The target is tubulin-specific chaperone A from Arthropoda.

Target sequence: MADARIRQLKIKTGIVKRLTKEKSVYEKEVEVEKERMAKMKDTGKDEHTLKRQEEVIQDTAQMVPHCQKGILAAYNDLKEVLESVPDLAEKEDRACQI

Starting antibody Fv, with the heavy chain (HC) and light chain (LC) each numbered sequentially: VH: QVQLQESGPGLVKPSETLSLTCTVSGFSSDDDWYHWVRQAPGKGLEWLGVIDTDGNTLYNTPFTSRLTISVDTSKNQFSLKLSSVTAADTAVYYCARDERVTPVHWGQGTLVTVSS VL: EIVLTQSPDFQSVTPKEKVTITCRASQSVLIYLHWYQQKPDQSPKLLIKHASVLASGIPSRFSGSGSGTDFTLTINSLEAEDAATYYCQQSVNGRPTFGQGTKLEIK

Predicted starting complex, target first:
Amino acid sequence: MADARIRQLKIKTGIVKRLTKEKSVYEKEVEVEKERMAKMKDTGKDEHTLKRQEEVIQDTAQMVPHCQKGILAAYNDLKEVLESVPDLAEKEDRACQI
Amino acid sequence: QVQLQESGPGLVKPSETLSLTCTVSGFSSDDDWYHWVRQAPGKGLEWLGVIDTDGNTLYNTPFTSRLTISVDTSKNQFSLKLSSVTAADTAVYYCARDERVTPVHWGQGTLVTVSS
Amino acid sequence: EIVLTQSPDFQSVTPKEKVTITCRASQSVLIYLHWYQQKPDQSPKLLIKHASVLASGIPSRFSGSGSGTDFTLTINSLEAEDAATYYCQQSVNGRPTFGQGTKLEIK
């Protein structure tokens, strides 16, 4: 019984950690694509090329709030499990620091 | 240059436990995740689950009760155990490592046949 | 659970033709949609990430488009070496699923 609860907590913690990593990846990619656009402007790329690059930035940027919404949902699910078994909450406080 | 290699028995009897190991040339320092994916002969890819180096796991929903993925960072290995196997579990099993949360680095795969 | 449905399941094609493969998601995956190529007896190989970004080393005849639920992989001028099975894969919420695959054969 305790092993099954620990397994469930590891899975729910994994969801939070994976979405947090994913958000970080997209945040970095937005910065990279903005730097690419700045270089395109400095080298005189035409307006159609700049417009396409702006679309890439916007598409990538929308992933950040999507990840954040998923993180919040996963975190609330993990917190609910921890509150139902206070003994385990003390063992899993590191997971909540994400 | 990441290399992954699957190993384990190629034949498993029905109702027994399928056990595989993936050896990685080195675990990433940035909490990368490591997948198990399988492919039945002539069929498509089926994601089984993923693990990080701290042992946090996600499983594909149908496998949650039968599948255990574990990691041993001292040996650069992660493992799969699938209990109560049937002929439907016959497949090539791949391990793979994420690059930017997408499985990009794949092992060569190992065929596991479930047969009496 | 997000189901990915590819079309067609199988296509016999002539070299230098334009080939289009579709992937439909049961719910929005935004741009978290990736394409893999798998040749016989080989591991899958990433072609396109995030719907439209070519992976490193992939020929420019491959392209991808779409967002939300409807996605397309295009091969603009098919080469004989492109005979393979193609899979879409989504990564929304960190839980990958794959489409059932589209097999391309050379006529």

Every structure and outcome described here is a computed prediction, and none has been measured.

## Trial 1: HC tryptophan 33 to tyrosine

In the starting design, which is the initial baseline, HC Trp33 of CDR-H1 lies against target Lys17 and Arg18. The edit swaps its indole for the smaller ring of tyrosine.

The variant ranks far lower and is dropped. It cannot be placed reliably on the target, so its contacts are unknown. A broad indole probably covers the long aliphatic stems of lysine and arginine better than a phenol can.

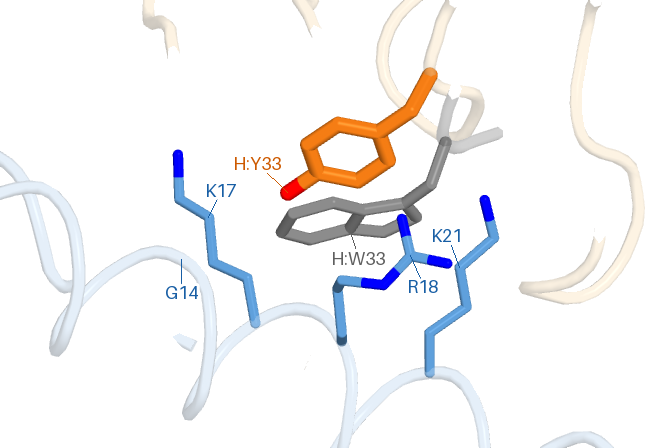
HC tryptophan 33 to tyrosine, with the old side chain in gray, the new one in orange, and target Gly14, Lys17, Arg18 and Lys21 in blue. Each close-up shows one of several predicted models, with close polar atoms joined by dashes; the text follows the consensus of the predictions, so the two can differ.

## Trial 2: HC valine 101 to alanine

HC Val101, in CDR-H3, hydrogen bonds through its backbone to target Arg18 and rests against target Glu22. Alanine trims the side chain to a methyl group.

This design comes out behind in the prediction, so valine stays. HC Ala101 only grazes target Arg18 and Glu22, and the backbone hydrogen bond is gone. HC Val50 gains contact with target Arg18, but LC Leu30 and Tyr32 leave target His66, and LC Tyr32 loses its hydrogen bond to the backbone of target Met63. Valine's branched side chain may be what holds the loop's backbone in position.

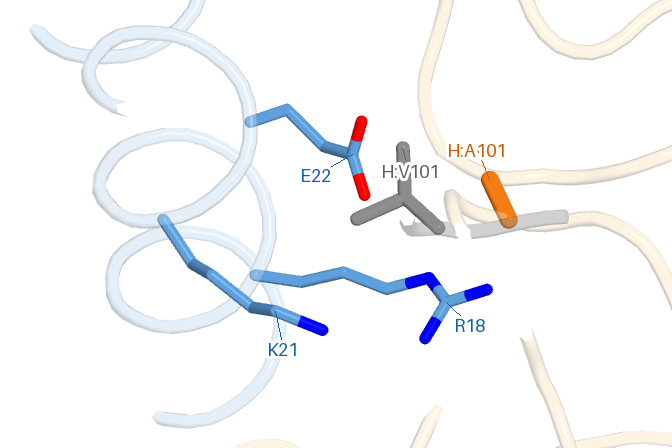
HC valine 101 to alanine, beside target Arg18, Lys21 and Glu22.

## Trial 3: HC valine 101 to tryptophan

The same HC valine, with its contacts to target Arg18 and Glu22, now becomes a large aromatic residue.

The variant is expected to be a weaker binder and is not kept. No dependable model of the complex emerges. The indole may be too bulky for a place where the loop runs so close to the target helix.

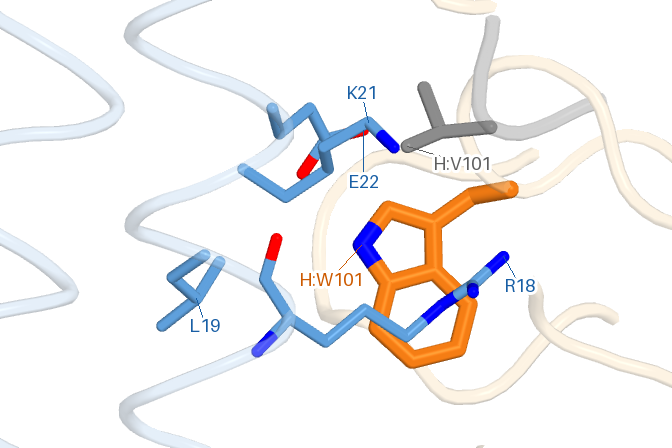
HC valine 101 to tryptophan, overlaid on the baseline pose with target Arg18, Leu19, Lys21 and Glu22.

## Trial 4: HC aspartate 54 to leucine

HC Asp54, in CDR-H2, has no consistent contact with the target in the baseline. Leucine replaces its negative charge with a hydrophobic group.

The edit underperforms in silico, and aspartate remains. HC Leu54 just brushes target Lys17. LC Val92 now meets target Met63 and the backbone of LC Gly94 bonds to target Glu22, while the light chain contacts lost in trial 2 disappear again. An acidic residue near target Lys17 plausibly supplies electrostatic attraction even without a steady contact.

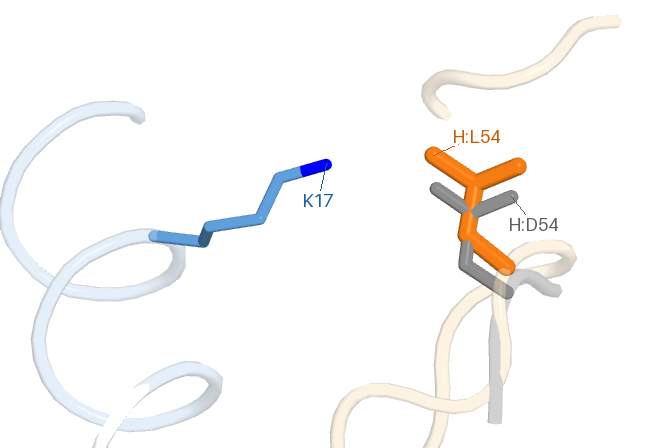
HC aspartate 54 to leucine, near target Lys17.

## Trial 5: HC aspartate 98 to tryptophan

HC Asp98, in CDR-H3, forms a salt bridge with target Arg18. Tryptophan is neutral and much larger.

This variant ranks lower, leaving the baseline unchanged. Its position on the target is uncertain. The likely cost is the loss of a charge partner for target Arg18, perhaps compounded by crowding.

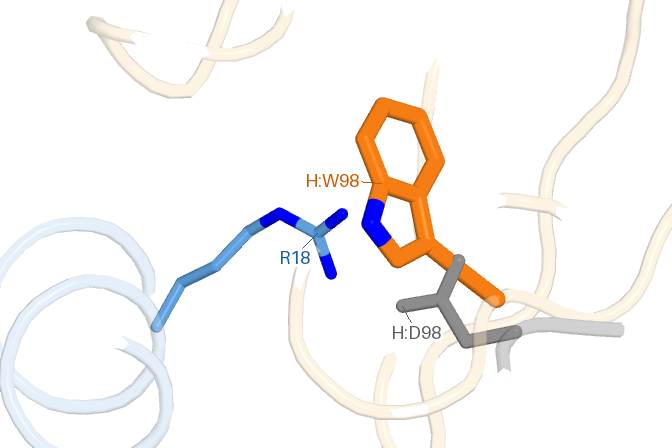
HC aspartate 98 to tryptophan, overlaid on the baseline pose with target Arg18.

## Trial 6: HC valine 101 to lysine

This edit puts a long, positively charged side chain where HC Val101 touches target Glu22 and bonds through its backbone to target Arg18.

The design is predicted to bind far more weakly and is set aside. It yields no trustworthy arrangement of the complex. Although target Glu22 offers an opposite charge, target Arg18 and Lys21 are also close. Lysine may suffer repulsion from them while giving up valine's compact fit.

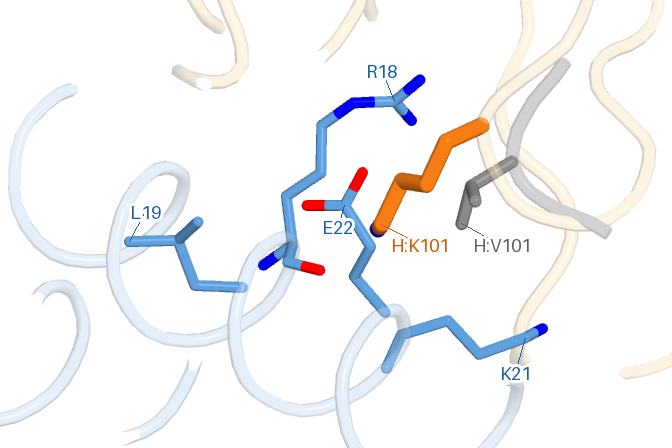
HC valine 101 to lysine, overlaid on the baseline pose with target Arg18, Leu19, Lys21 and Glu22.

## Trial 7: HC histidine 35 to arginine

HC His35, in CDR-H1, makes only glancing contact with target Arg18. Arginine adds reach and a full positive charge.

The prediction puts the variant behind the baseline, so histidine stays. The complex is too uncertain for contacts to be read. One reasonable inference is that the new arginine repels target Arg18 or competes with it for HC Asp98.

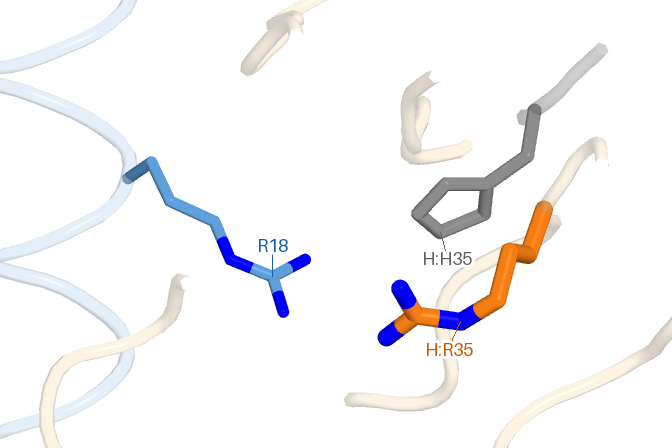
HC histidine 35 to arginine, next to target Arg18.

## Trial 8: HC asparagine 56 to glycine

HC Asn56, in CDR-H2, sits against target Lys17. Glycine removes the side chain and gives the backbone more freedom.

Weaker binding is predicted, and the edit is discarded. The variant has no reliable placement on the target. Lost packing and a looser loop are both possible causes, and this trial cannot separate them.

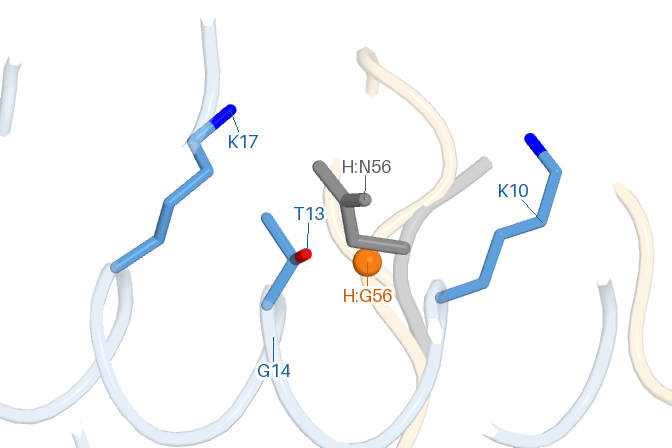
HC asparagine 56 to glycine, overlaid on the baseline pose with target Lys10, Thr13, Gly14 and Lys17.

## Trial 9: LC leucine 30 to phenylalanine

LC Leu30, in CDR-L1, contacts target His66. Phenylalanine keeps the position hydrophobic and adds a flat ring.

The two designs rank about level, and leucine is retained. LC Phe30 reaches both Met63 and His66 of the target, but LC Tyr32 loses its packing on that histidine and its hydrogen bond to that methionine's backbone. The gain and the losses may roughly cancel.

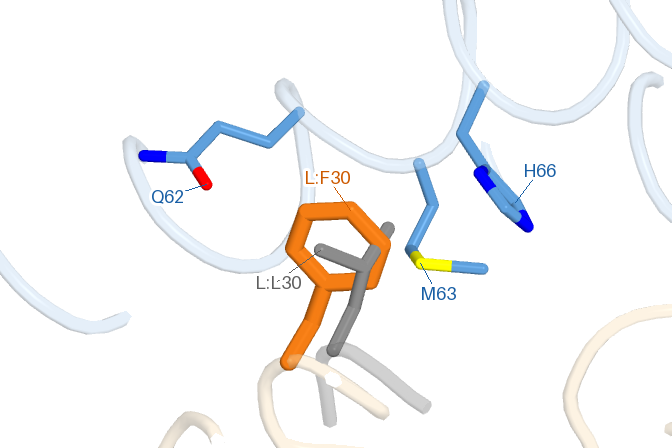
LC leucine 30 to phenylalanine, with target Gln62, Met63 and His66.

## Trial 10: HC tyrosine 59 to aspartate

HC Tyr59, in CDR-H2, lies across target Arg7 and Ile11. Aspartate trades the ring for a short acidic side chain.

The variant is expected to be a weaker binder, so tyrosine stays. HC Asp59 skims target Arg7 without forming a salt bridge and no longer reaches target Ile11. LC Tyr32 also loses the same contacts as in trial 9. This patch seems to reward a broad packing surface more than an opposite charge on a short side chain.

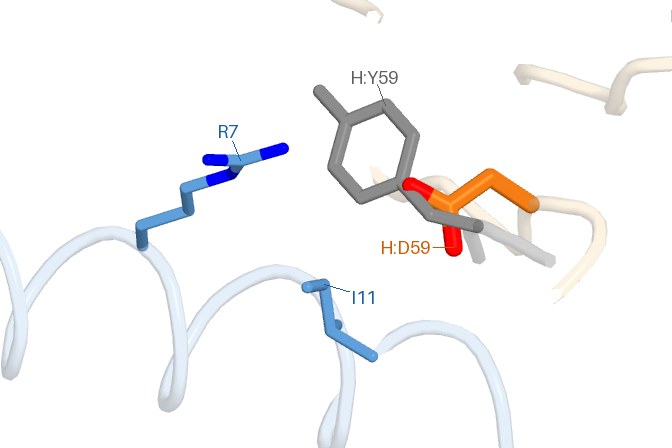
HC tyrosine 59 to aspartate, with target Arg7 and Ile11.

## Trial 11: HC threonine 57 to proline

HC Thr57, in CDR-H2, lightly touches target Lys10, Ile11 and Gly14. Proline removes the hydroxyl and constrains the backbone with a nonpolar ring.

This design ranks far higher and becomes the baseline. HC Pro57 settles against target Lys10 and Ile11. Around it, HC Asn56 gains contact with target Thr13, and HC Val50 and Leu58 with target Arg18. In the light chain, LC Leu30 leaves target His66, and LC Tyr32 loses its packing and hydrogen bond at target Met63.

Proline probably holds CDR-H2 in a shape that fits the helix, helping its neighbours as well as packing directly. That reading agrees with the cost of a flexible glycine next door in trial 8.

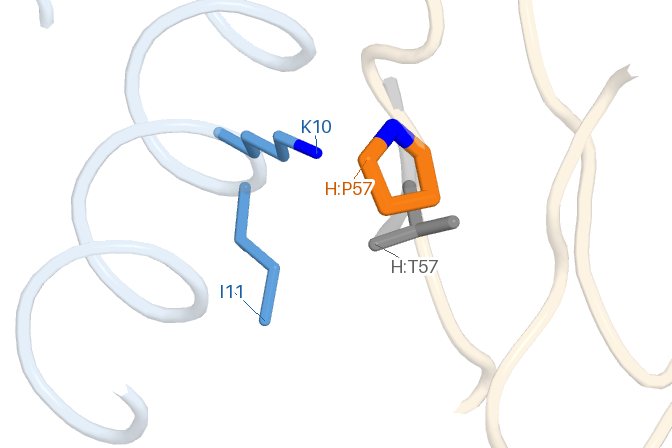
HC threonine 57 to proline, with target Lys10 and Ile11.

## Trial 12: HC aspartate 98 to tyrosine

In the baseline carrying HC Pro57, HC Asp98 forms salt bridges with target Arg18 and Lys21. Tyrosine substitutes an uncharged aromatic ring.

The variant comes out far behind in the prediction and is dropped. HC Tyr98 has no lasting contact with the target, and the antibody shifts. HC Trp33 moves from target Gly14 and Lys17 to target Val25, while target Lys21 loses a hydrogen bond to the backbone of HC Asp31 and pairs with HC Asp54. Together with trial 5, this suggests that the small acidic residue helps fix the antibody's position along the helix. Both replacements are bulky, so the roles of charge and size remain entangled.

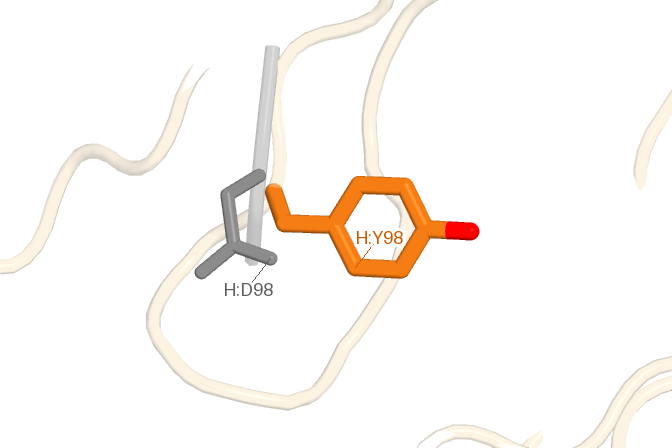
HC aspartate 98 to tyrosine, with the baseline antibody overlaid on the variant's pose.

## Trial 13: HC valine 101 to arginine

HC Val101 now nestles among target Arg18, Lys21 and Glu22, keeping its backbone hydrogen bond to the arginine. The edit introduces a long, positively charged side chain.

The design underperforms in silico, and valine is kept. HC Arg101 lies along target Glu22 and Tyr26 and forms a salt bridge with target Glu29, but gives up valine's contacts with target Arg18 and Lys21. LC Leu30 loses contact with target Asp59, and LC Asn93 its backbone hydrogen bond to target Glu22.

Neither the new salt bridge nor the separation of HC Arg100 from like-charged target Lys28 appears to compensate. With alanine, tryptophan and lysine also ranking lower, the position seems to need valine's compact, branched shape.

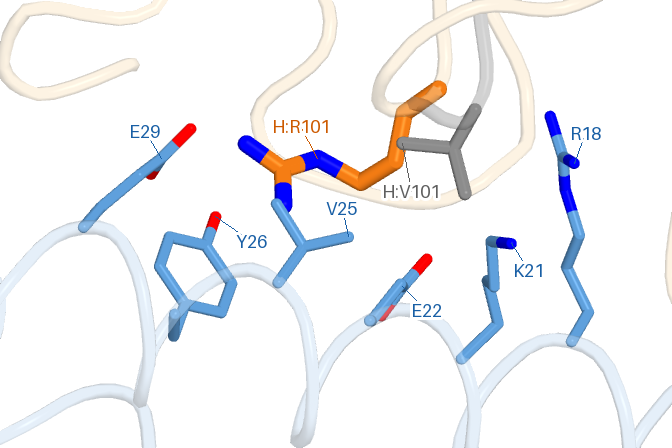
HC valine 101 to arginine, with target Arg18, Lys21, Glu22, Val25, Tyr26 and Glu29.

## Trial 14: LC tyrosine 32 to alanine

In the current baseline, LC Tyr32 of CDR-L1 rests on target Tyr26 and Glu29. Alanine removes its ring and hydroxyl.

The variant is predicted to bind more tightly and becomes the baseline, with HC Pro57 retained. LC Ala32 itself only grazes target Tyr26 and Met63. However, LC Leu30 regains target His66, LC Ile31 reaches target Asp59, and HC Val101 adds target Val25. HC Trp33 and Asp98 lose their interactions with target Lys21, and HC Val50 leaves target Arg18. The benefit is probably indirect, with the smaller residue letting its neighbours seat against the target.

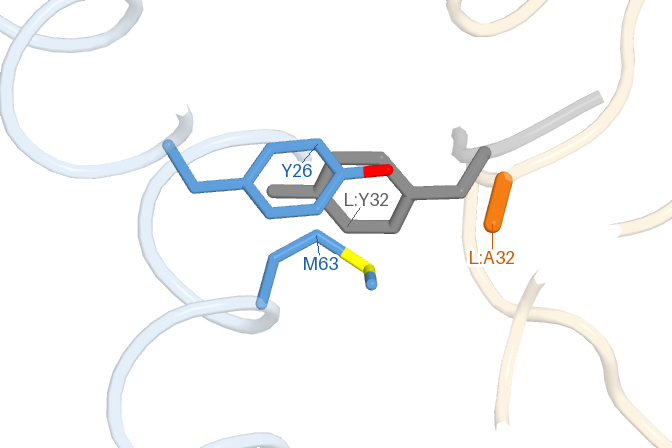
LC tyrosine 32 to alanine near target Tyr26 and Met63, with the earlier antibody overlaid on the variant's pose.

## Trial 15: HC arginine 100 to lysine

HC Arg100, in CDR-H3, leans on target Val25 and forms a salt bridge with target Glu29, while lying near the like charge of target Lys28. Lysine keeps the positive charge in a smaller group.

The ranking is essentially unchanged, so arginine stays. HC Lys100 still contacts target Val25 but has neither the salt bridge nor the close approach to target Lys28. Losing an attraction and a repulsion together may leave little net effect.

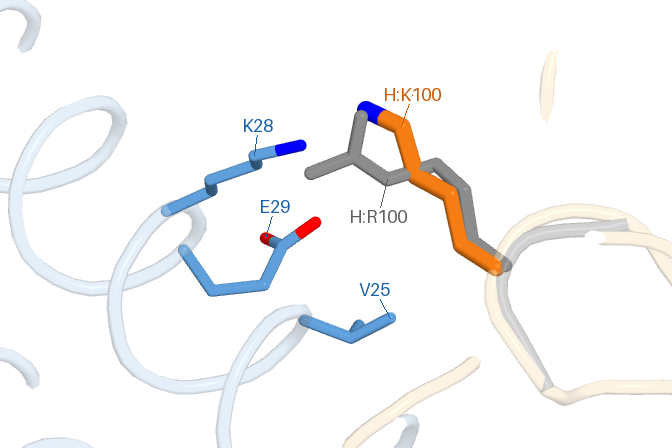
HC arginine 100 to lysine, with target Val25, Lys28 and Glu29.

## Trial 16: LC valine 92 to leucine

LC Val92, in CDR-L3, touches target His66 and hydrogen bonds to it through the backbone. Leucine is a slightly longer hydrophobic residue.

The variant comes out about even in the prediction and is not adopted. LC Leu92 keeps the packing on target His66 without the hydrogen bond. The contacts do not explain why that loss costs so little.

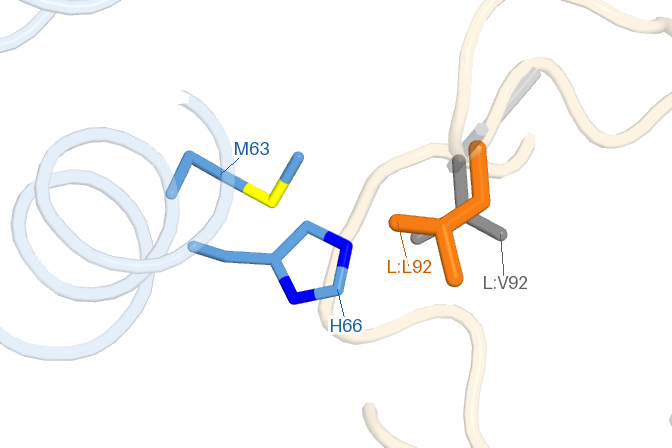
LC valine 92 to leucine, with target Met63 and His66.

## The resulting design

The best design overall is the one from trial 14, combining HC threonine 57 to proline with LC tyrosine 32 to alanine. It ranks far higher than the starting design, and its interface is predicted with confidence.

Final sequence: VH: QVQLQESGPGLVKPSETLSLTCTVSGFSSDDDWYHWVRQAPGKGLEWLGVIDTDGNPLYNTPFTSRLTISVDTSKNQFSLKLSSVTAADTAVYYCARDERVTPVHWGQGTLVTVSS VL: EIVLTQSPDFQSVTPKEKVTITCRASQSVLIALHWYQQKPDQSPKLLIKHASVLASGIPSRFSGSGSGTDFTLTINSLEAEDAATYYCQQSVNGRPTFGQGTKLEIK

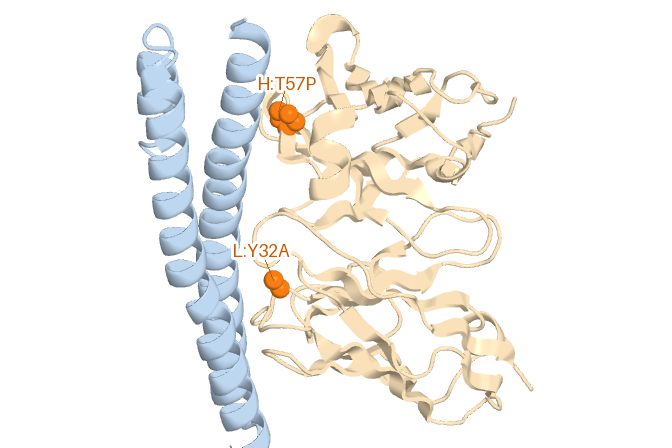
The whole final complex, with the target in pale blue, the antibody in pale orange, and the side chains that differ from the start as orange spheres.

## What this target wants from a binder

The predictions favor a heavy chain that follows the basic helical face from target Arg7 to Lys21 with aromatic and acidic side chains. Target Arg18 is central: HC Trp33 covers it, HC Asp98 pairs with its charge, and the backbone of HC Val101 hydrogen bonds to it. These positions appear to need a broad aromatic ring, a small acid and a compact branched residue, respectively. In the final model, HC Asp52 and Asp54 also pair with target Lys17, and HC Asp31 with target Lys21.

In CDR-H2, the predictions favor proline at HC 57 against target Lys10 and Ile11, asparagine over glycine at HC 56, and tyrosine at HC 59 across target Arg7 and Ile11. Framework residues HC Thr64, Leu67 and Thr68 hydrogen bond to target Arg7, though no edit tests them.

On the light chain, a small residue is favored at LC 32, at least alongside HC Pro57. Hydrophobic residues at LC 30, 31 and 92 cover the patch around target Tyr26, Met63 and His66. Conservative swaps at LC 30, LC 92 and HC 100 make little predicted difference.

The predictions argue against shrinking HC Trp33, putting aromatics at HC 98, replacing the acid at HC 54 with leucine, or trading the ring at HC 59 for a short acid. They also disfavor positive charge at HC 35 or 101, and side chains either smaller or much larger than valine at HC 101.